# Designing a minibinder against a probable nicotinate-nucleotide adenylyltransferase

The target, a probable nicotinate-nucleotide adenylyltransferase from Alphaproteobacteria: MRVGLLGGSFNPPHEGHLHVADTARNALGLHKVVWLVSPQNPLKGTVETAPQADRISAVRRLARPPVNAVTGIEADLGSPYTVDTLAWLRRRWPSVRFFWLMGSDNLMGLTRWRRWRDLPRLVEVAVAPRPGSSVRGRLAPGGRLLARSGRARFLEAPFNMASSTKLRERAKARL

The starting binder: MKNKYFTEEQLDAMDKLAKEYQAGKITAEEFVKKLKKKAKKFLKESGNEGAILNYFYLVKDLFLP

The predicted pose of the binder on its target:
Amino acid sequence: MRVGLLGGSFNPPHEGHLHVADTARNALGLHKVVWLVSPQNPLKGTVETAPQADRISAVRRLARPPVNAVTGIEADLGSPYTVDTLAWLRRRWPSVRFFWLMGSDNLMGLTRWRRWRDLPRLVEVAVAPRPGSSVRGRLAPGGRLLARSGRARFLEAPFNMASSTKLRERAKARL
Amino acid sequence: MKNKYFTEEQLDAMDKLAKEYQAGKITAEEFVKKLKKKAKKFLKESGNEGAILNYFYLVKDLFLP
């Protein structure tokens, strides 16, 4: 069974997230895409994040069953780090082929993840191209590690201009 | 805050039903019925409805077509 994992705050979820999920599902023959809605994060006083339950509900309205599953399970695991969630999922269901789904813009920040070098060891990775970051992301240290790992695929897909980053960046950009 | 909302035994019990379904030992209807019964039992034991329900829906949605 082939399963995509799409992590994010989804604050709000939008058509760009759905496009990444659908592109990866079709390219990789995924049976399911699991939307991992991040825990409630009280950090960063200039950024307001909706309650996790509201973000889960919004994702469920956008990403419909049966191909999409939505979970807040990361909040229940006692670790804030994505690599610990992935290790846990792999231990629970070792017969499932998990694919971590991410945009090329997220490659620029991959080296800031705790134990980020373990990502391609834990799961396969699918990178969806994002405007202005496809080449730059592949050349970044995170992108280079993924490319050399033999466990990452750099997908070809039409870019989607809408993103949660654009919707949330107004507080940081106006400092 | 590891394991604060469920036990490995509770999760293993629900995973076993998914494995039985994938092996063709039970039908999709039997899988959902038995999974609901396990989740209801664990909700009474743990008192943490959110974590048990999160895992119940994850297992159900992941393994059903």

Every structure and outcome here is a computed prediction, not an experimental measurement.

## Contacts at the target's R92, M1 and D76

What happens to binding in the D12→Y variant? It likely goes down. D12, in the binder's first helix, forms a salt bridge with the target's R92, whereas uncharged tyrosine only grazes that arginine. The binder's neighbouring L11 also loses its backbone hydrogen bond to R92. Both losses probably matter, and the starting design remains the current lead.

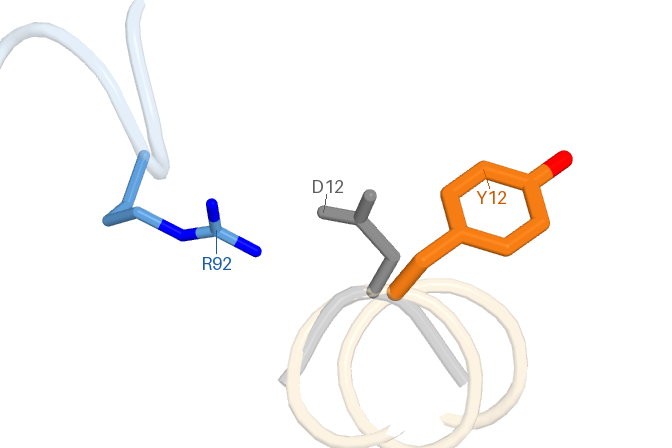
D12→Y beside the target's R92, with the old side chain gray, the new one orange and target residues blue. In every panel, a dashed line is a polar contact in that particular model; a bond that most other predictions lack is treated as absent in the text.

How does S46→N bear on complex formation? It is predicted to make little difference. This position in the binder's second helix has no lasting contact with the target as either serine or asparagine, so S46 stays.

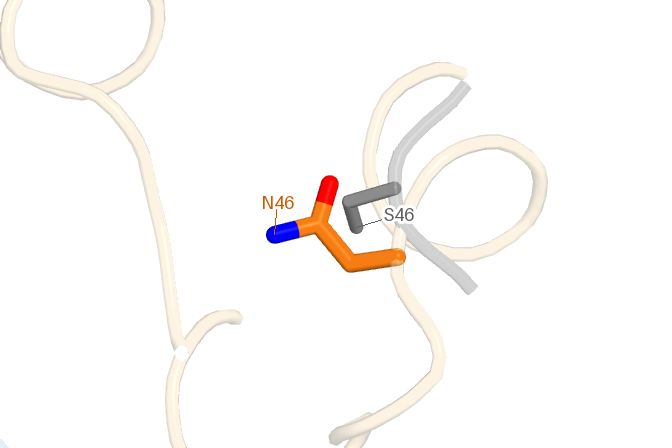
S46→N, with no target residue near enough to draw.

How does L62→F affect the favourability of binding? It is predicted to fall. L62, in the binder's third helix, rests against the target's M1, V3 and W93. Phenylalanine keeps those partners and adds V34, V96 and F98, but the binder's D15 stops packing on the target's W93, and its F63 leaves the target's M1. The larger ring may gain its contacts at its neighbours' expense. Leucine is kept.

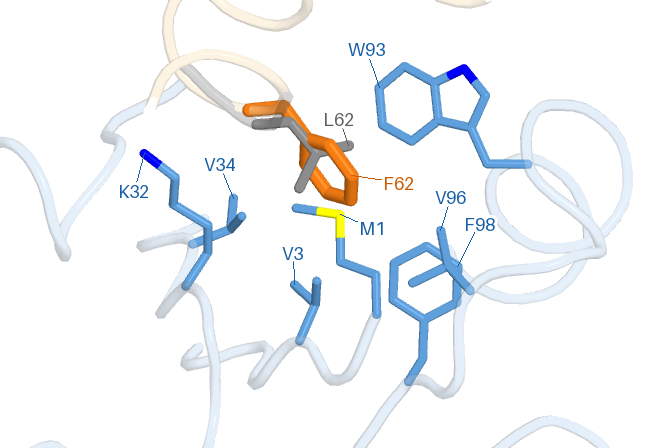
L62→F among the target's M1, V3, V34, W93, V96 and F98.

Is binding up, down or flat after N54→D? About flat, by prediction. N54, in the binder's third helix, hydrogen-bonds to the target's D76, and aspartate instead puts two negative charges close together. That ought to cost something, but the binder's F6 gains packing on the target's I73 and L77, which may compensate. The current lead is unchanged.

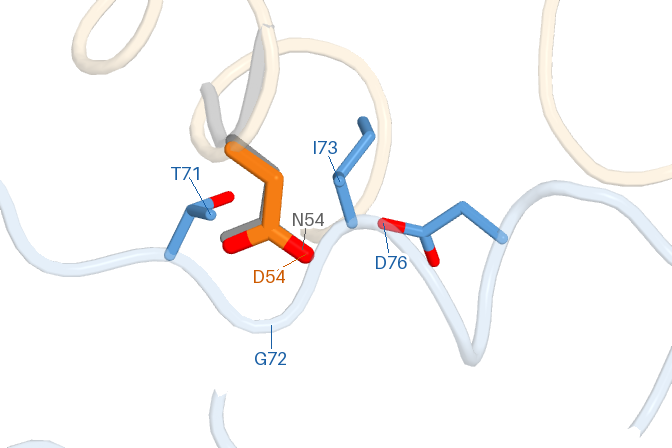
N54→D near the target's T71, G72, I73 and D76.

## The patch around the target's W88, R92 and W93

What is the verdict on D15→E? Unfavourable, with weaker predicted binding. D15, in the binder's first helix, forms a salt bridge with the target's R92 and both packs against and hydrogen-bonds to W93. Glutamate keeps the bridge and the packing but loses the hydrogen bond. Some new contacts appear elsewhere, while the binder's Y55 and L58 slip off the target's W93 and I73, respectively. The extra carbon seems to spoil the fit, and D15 stays.

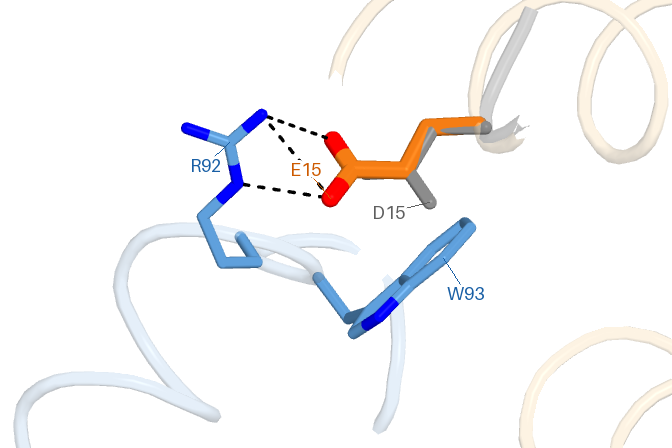
D15→E beside the target's R92 and W93.

What happens to affinity when L11→I enters the binder's first helix? Predicted affinity falls. Both side chains pack on the target's W88 and R92, but the backbone hydrogen bond to R92 disappears, and extra packing by the binder's Y5 and F6 does not rescue the variant. Isoleucine branches close to the backbone, which may be awkward here. It is not adopted.

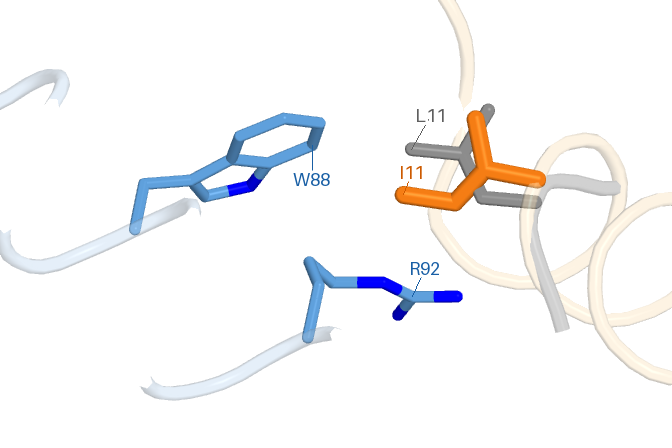
L11→I against the target's W88 and R92.

What becomes of binding in the D15→G variant? It likely drops. With no side chain, the position gives up all its contacts with the target's R92 and W93. Glycine also tends to destabilise helices, which may add to the cost. The current lead stands.

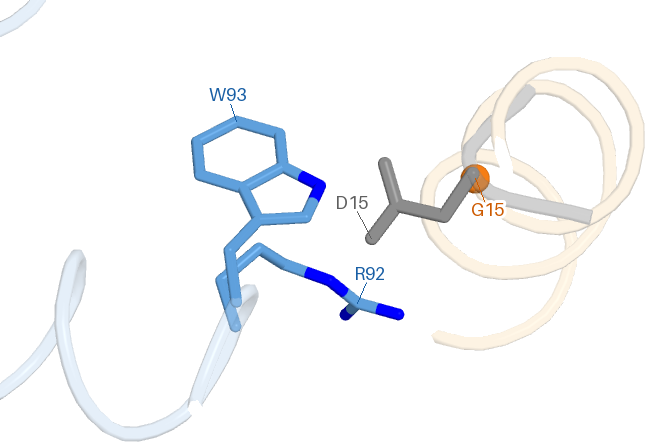
D15→G near the target's R92 and W93.

What does M1→R + F63→S do to complex formation? It is predicted to be strongly disfavoured. The binder's M1, in its opening loop, only brushes the target's L77, and arginine makes no stable contact. The binder's F63, in the third helix, packs on the target's M1 and W93, and serine loses both. The binder's D15 also lets go of W93, and its E8 of R92. Removing the aromatic ring is the likelier culprit, but neither substitution is tested alone, and neither is kept.

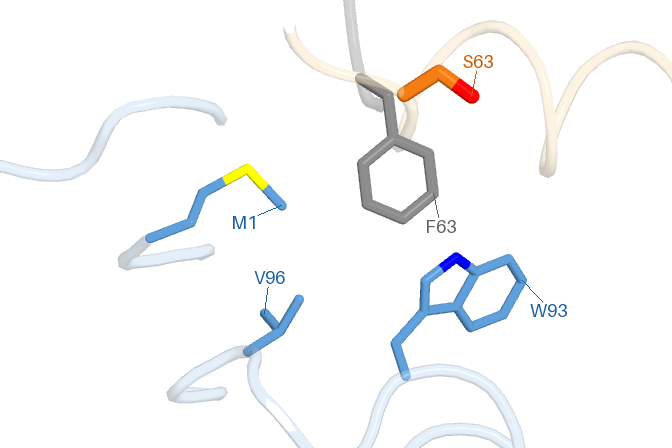
F63→S near the target's M1, W93 and V96.

How does the favourability of binding respond to D15→P? It is predicted to go down. Proline still touches the target's W93 but offers neither the hydrogen bond to it nor the salt bridge to R92, and it may strain the helix. Although the binder's M1 picks up contacts elsewhere, the variant is set aside.

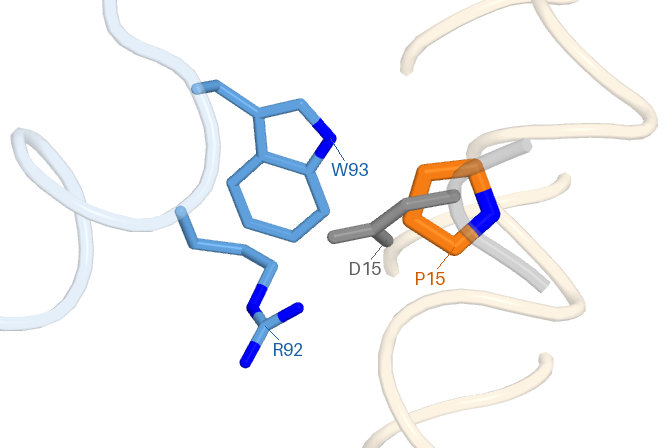
D15→P beside the target's R92 and W93.

Up, down or flat after D12→E? Predicted binding is down. The charge is the same, yet glutamate hardly reaches the target's R92. As with tyrosine, both the salt bridge and the backbone hydrogen bond from the binder's L11 vanish. This suggests that the charge must sit at aspartate's distance from the backbone, and D12 remains.

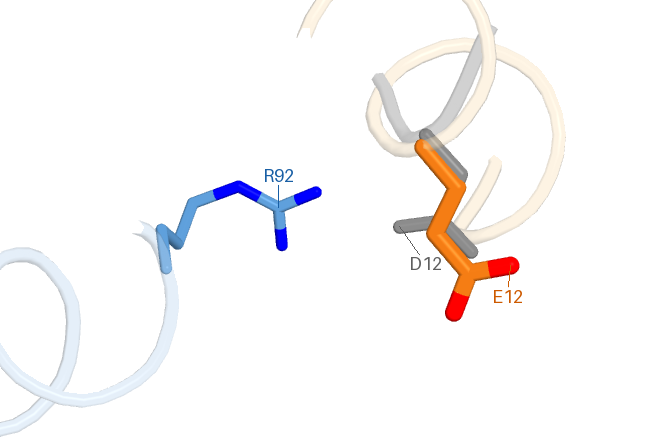
D12→E beside the target's R92.

What is the verdict on D15→L? Very unfavourable, with much weaker predicted binding. Leucine packs on the target's R92 and W93 but makes neither of aspartate's polar bonds, and the binder's L11 loses its hydrogen bond to R92. A greasy side chain may crowd those polar groups without satisfying them, which could be why it fares worse than glycine. Every replacement for D15 loses the hydrogen bond to W93, and aspartate stays.

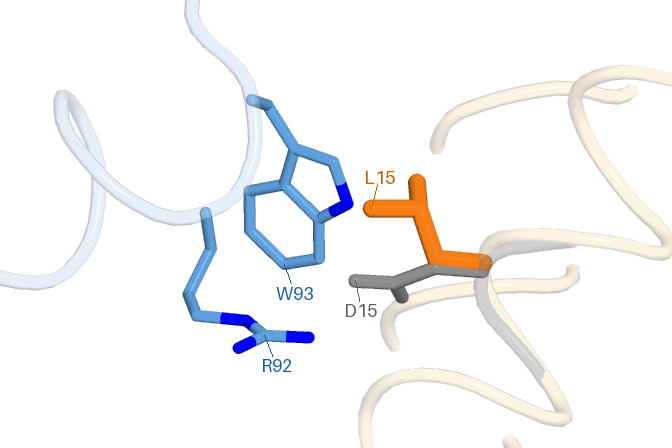
D15→L against the target's R92 and W93.

What happens to affinity with L11→M? Predicted affinity rises, and this variant becomes the current lead. Methionine packs on the target's W88 and R92, as leucine does. The backbone hydrogen bond to R92 is lost, as is the salt bridge from the binder's E8 to R92, so the contacts do not explain the gain. Isoleucine loses the same hydrogen bond with the opposite outcome, so perhaps shape decides and a flexible, unbranched chain settles in better.

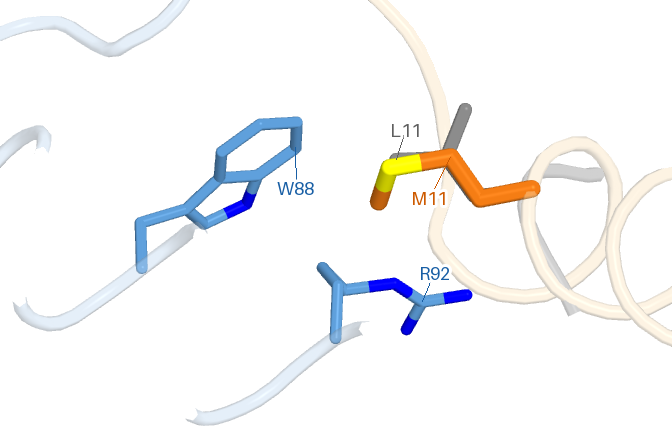
L11→M against the target's W88 and R92.

## The target's D76 and the binder's charged surface

What happens to binding when N54→R is added to the current lead? It likely goes up. Arginine retains asparagine's packing on the target's G72 and I73 and turns the hydrogen bond with D76 into a salt bridge. Pairing opposite charges plausibly helps, though aspartate's harmlessness here cautions against a simple charge rule. The current lead now carries L11→M + N54→R.

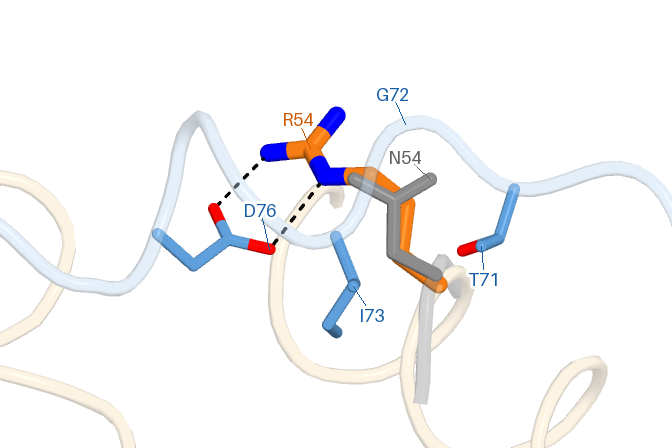
N54→R near the target's G72, I73 and D76.

How does K16→E bear on complex formation? It is predicted to leave it about the same. Although it follows D15 in the binder's first helix, this position makes no sustained target contact with either charge. K16 is retained.

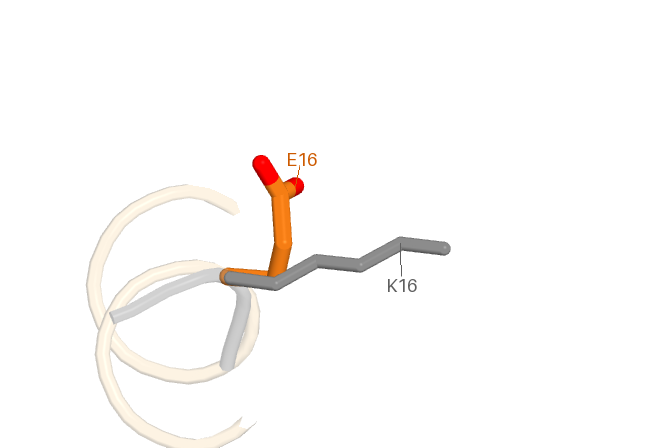
K16→E, with no target residue close enough to show.

How does E8→D + I52→D affect the favourability of binding? It is predicted to go up, and both join the current lead. In the binder's first helix, E8 gives up a salt bridge with the target's R91, leaving an aspartate that just skims R92. Binder position 52, in a loop, has no steady target contact before or after. Meanwhile the binder's A51 leaves the target's D76, and the binder's M1 settles on the target's L77, S79 and D84. That new packing may account for the gain, but neither substitution can be credited alone.

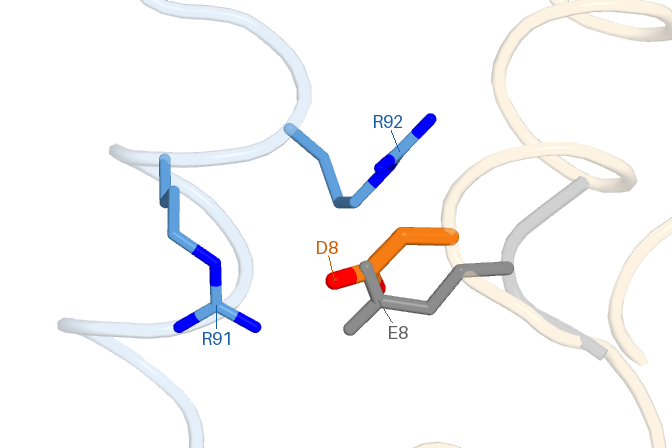
E8→D near the target's R91 and R92.

Is binding up, down or flat after R54→N? Roughly flat, by prediction. Asparagine keeps the packing on the target's G72, I73 and D76 and trades the salt bridge for hydrogen bonds to D76 and the backbone of G72. These may make up for the bridge, so arginine's advantage appears to depend on the rest of the binder. R54 stays.

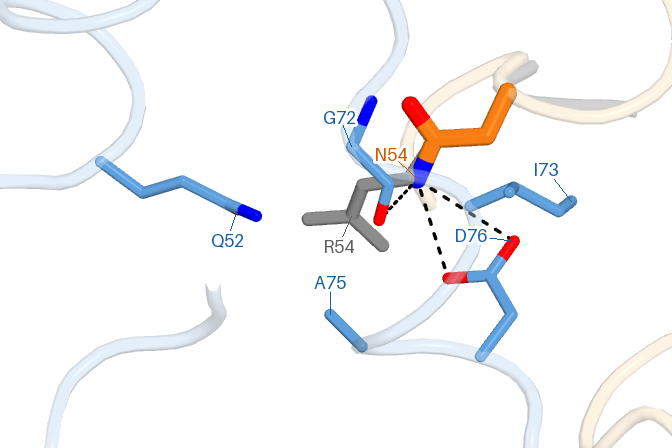
R54→N near the target's G72, I73, A75 and D76.

## The whole interface

The best design carries E8→D + L11→M + I52→D + N54→R. It is predicted to bind far better than the starting design, with a confidently modelled interface.

Its sequence: MKNKYFTDEQMDAMDKLAKEYQAGKITAEEFVKKLKKKAKKFLKESGNEGADLRYFYLVKDLFLP

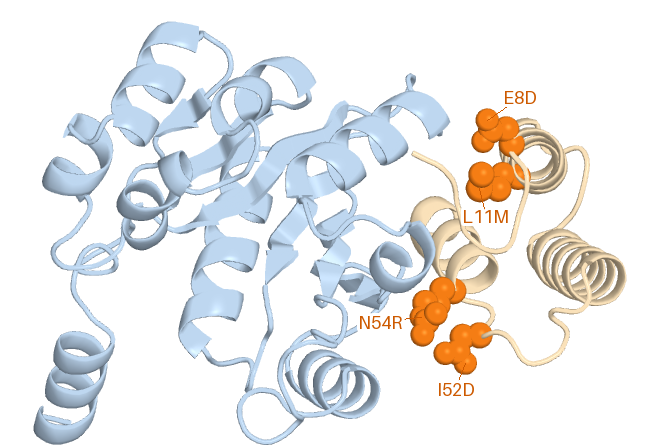
The final complex, with the target pale blue, the binder pale orange and the side chains that differ from the start as orange spheres.

What does this target want from a binder? The predictions favour short acidic side chains at binder positions 12 and 15, both paired with the target's R92, with D15 also hydrogen-bonding to W93. At binder position 11, against R92, they favour methionine over leucine, and leucine over isoleucine.

They also favour keeping the third helix's hydrophobic face, where the binder's Y55, L58, V59, L62 and F63 surround the target's W93, though only 62 and 63 are probed. Facing the target's D76, binder position 54 suits arginine or asparagine and tolerates aspartate. Binder positions 16 and 46 seem indifferent to the changes tried.

The predictions argue against replacing either key aspartate, even with glutamate, and especially against leucine at 15. They also discourage a bulkier ring at 62 and, less certainly, a small polar residue at 63.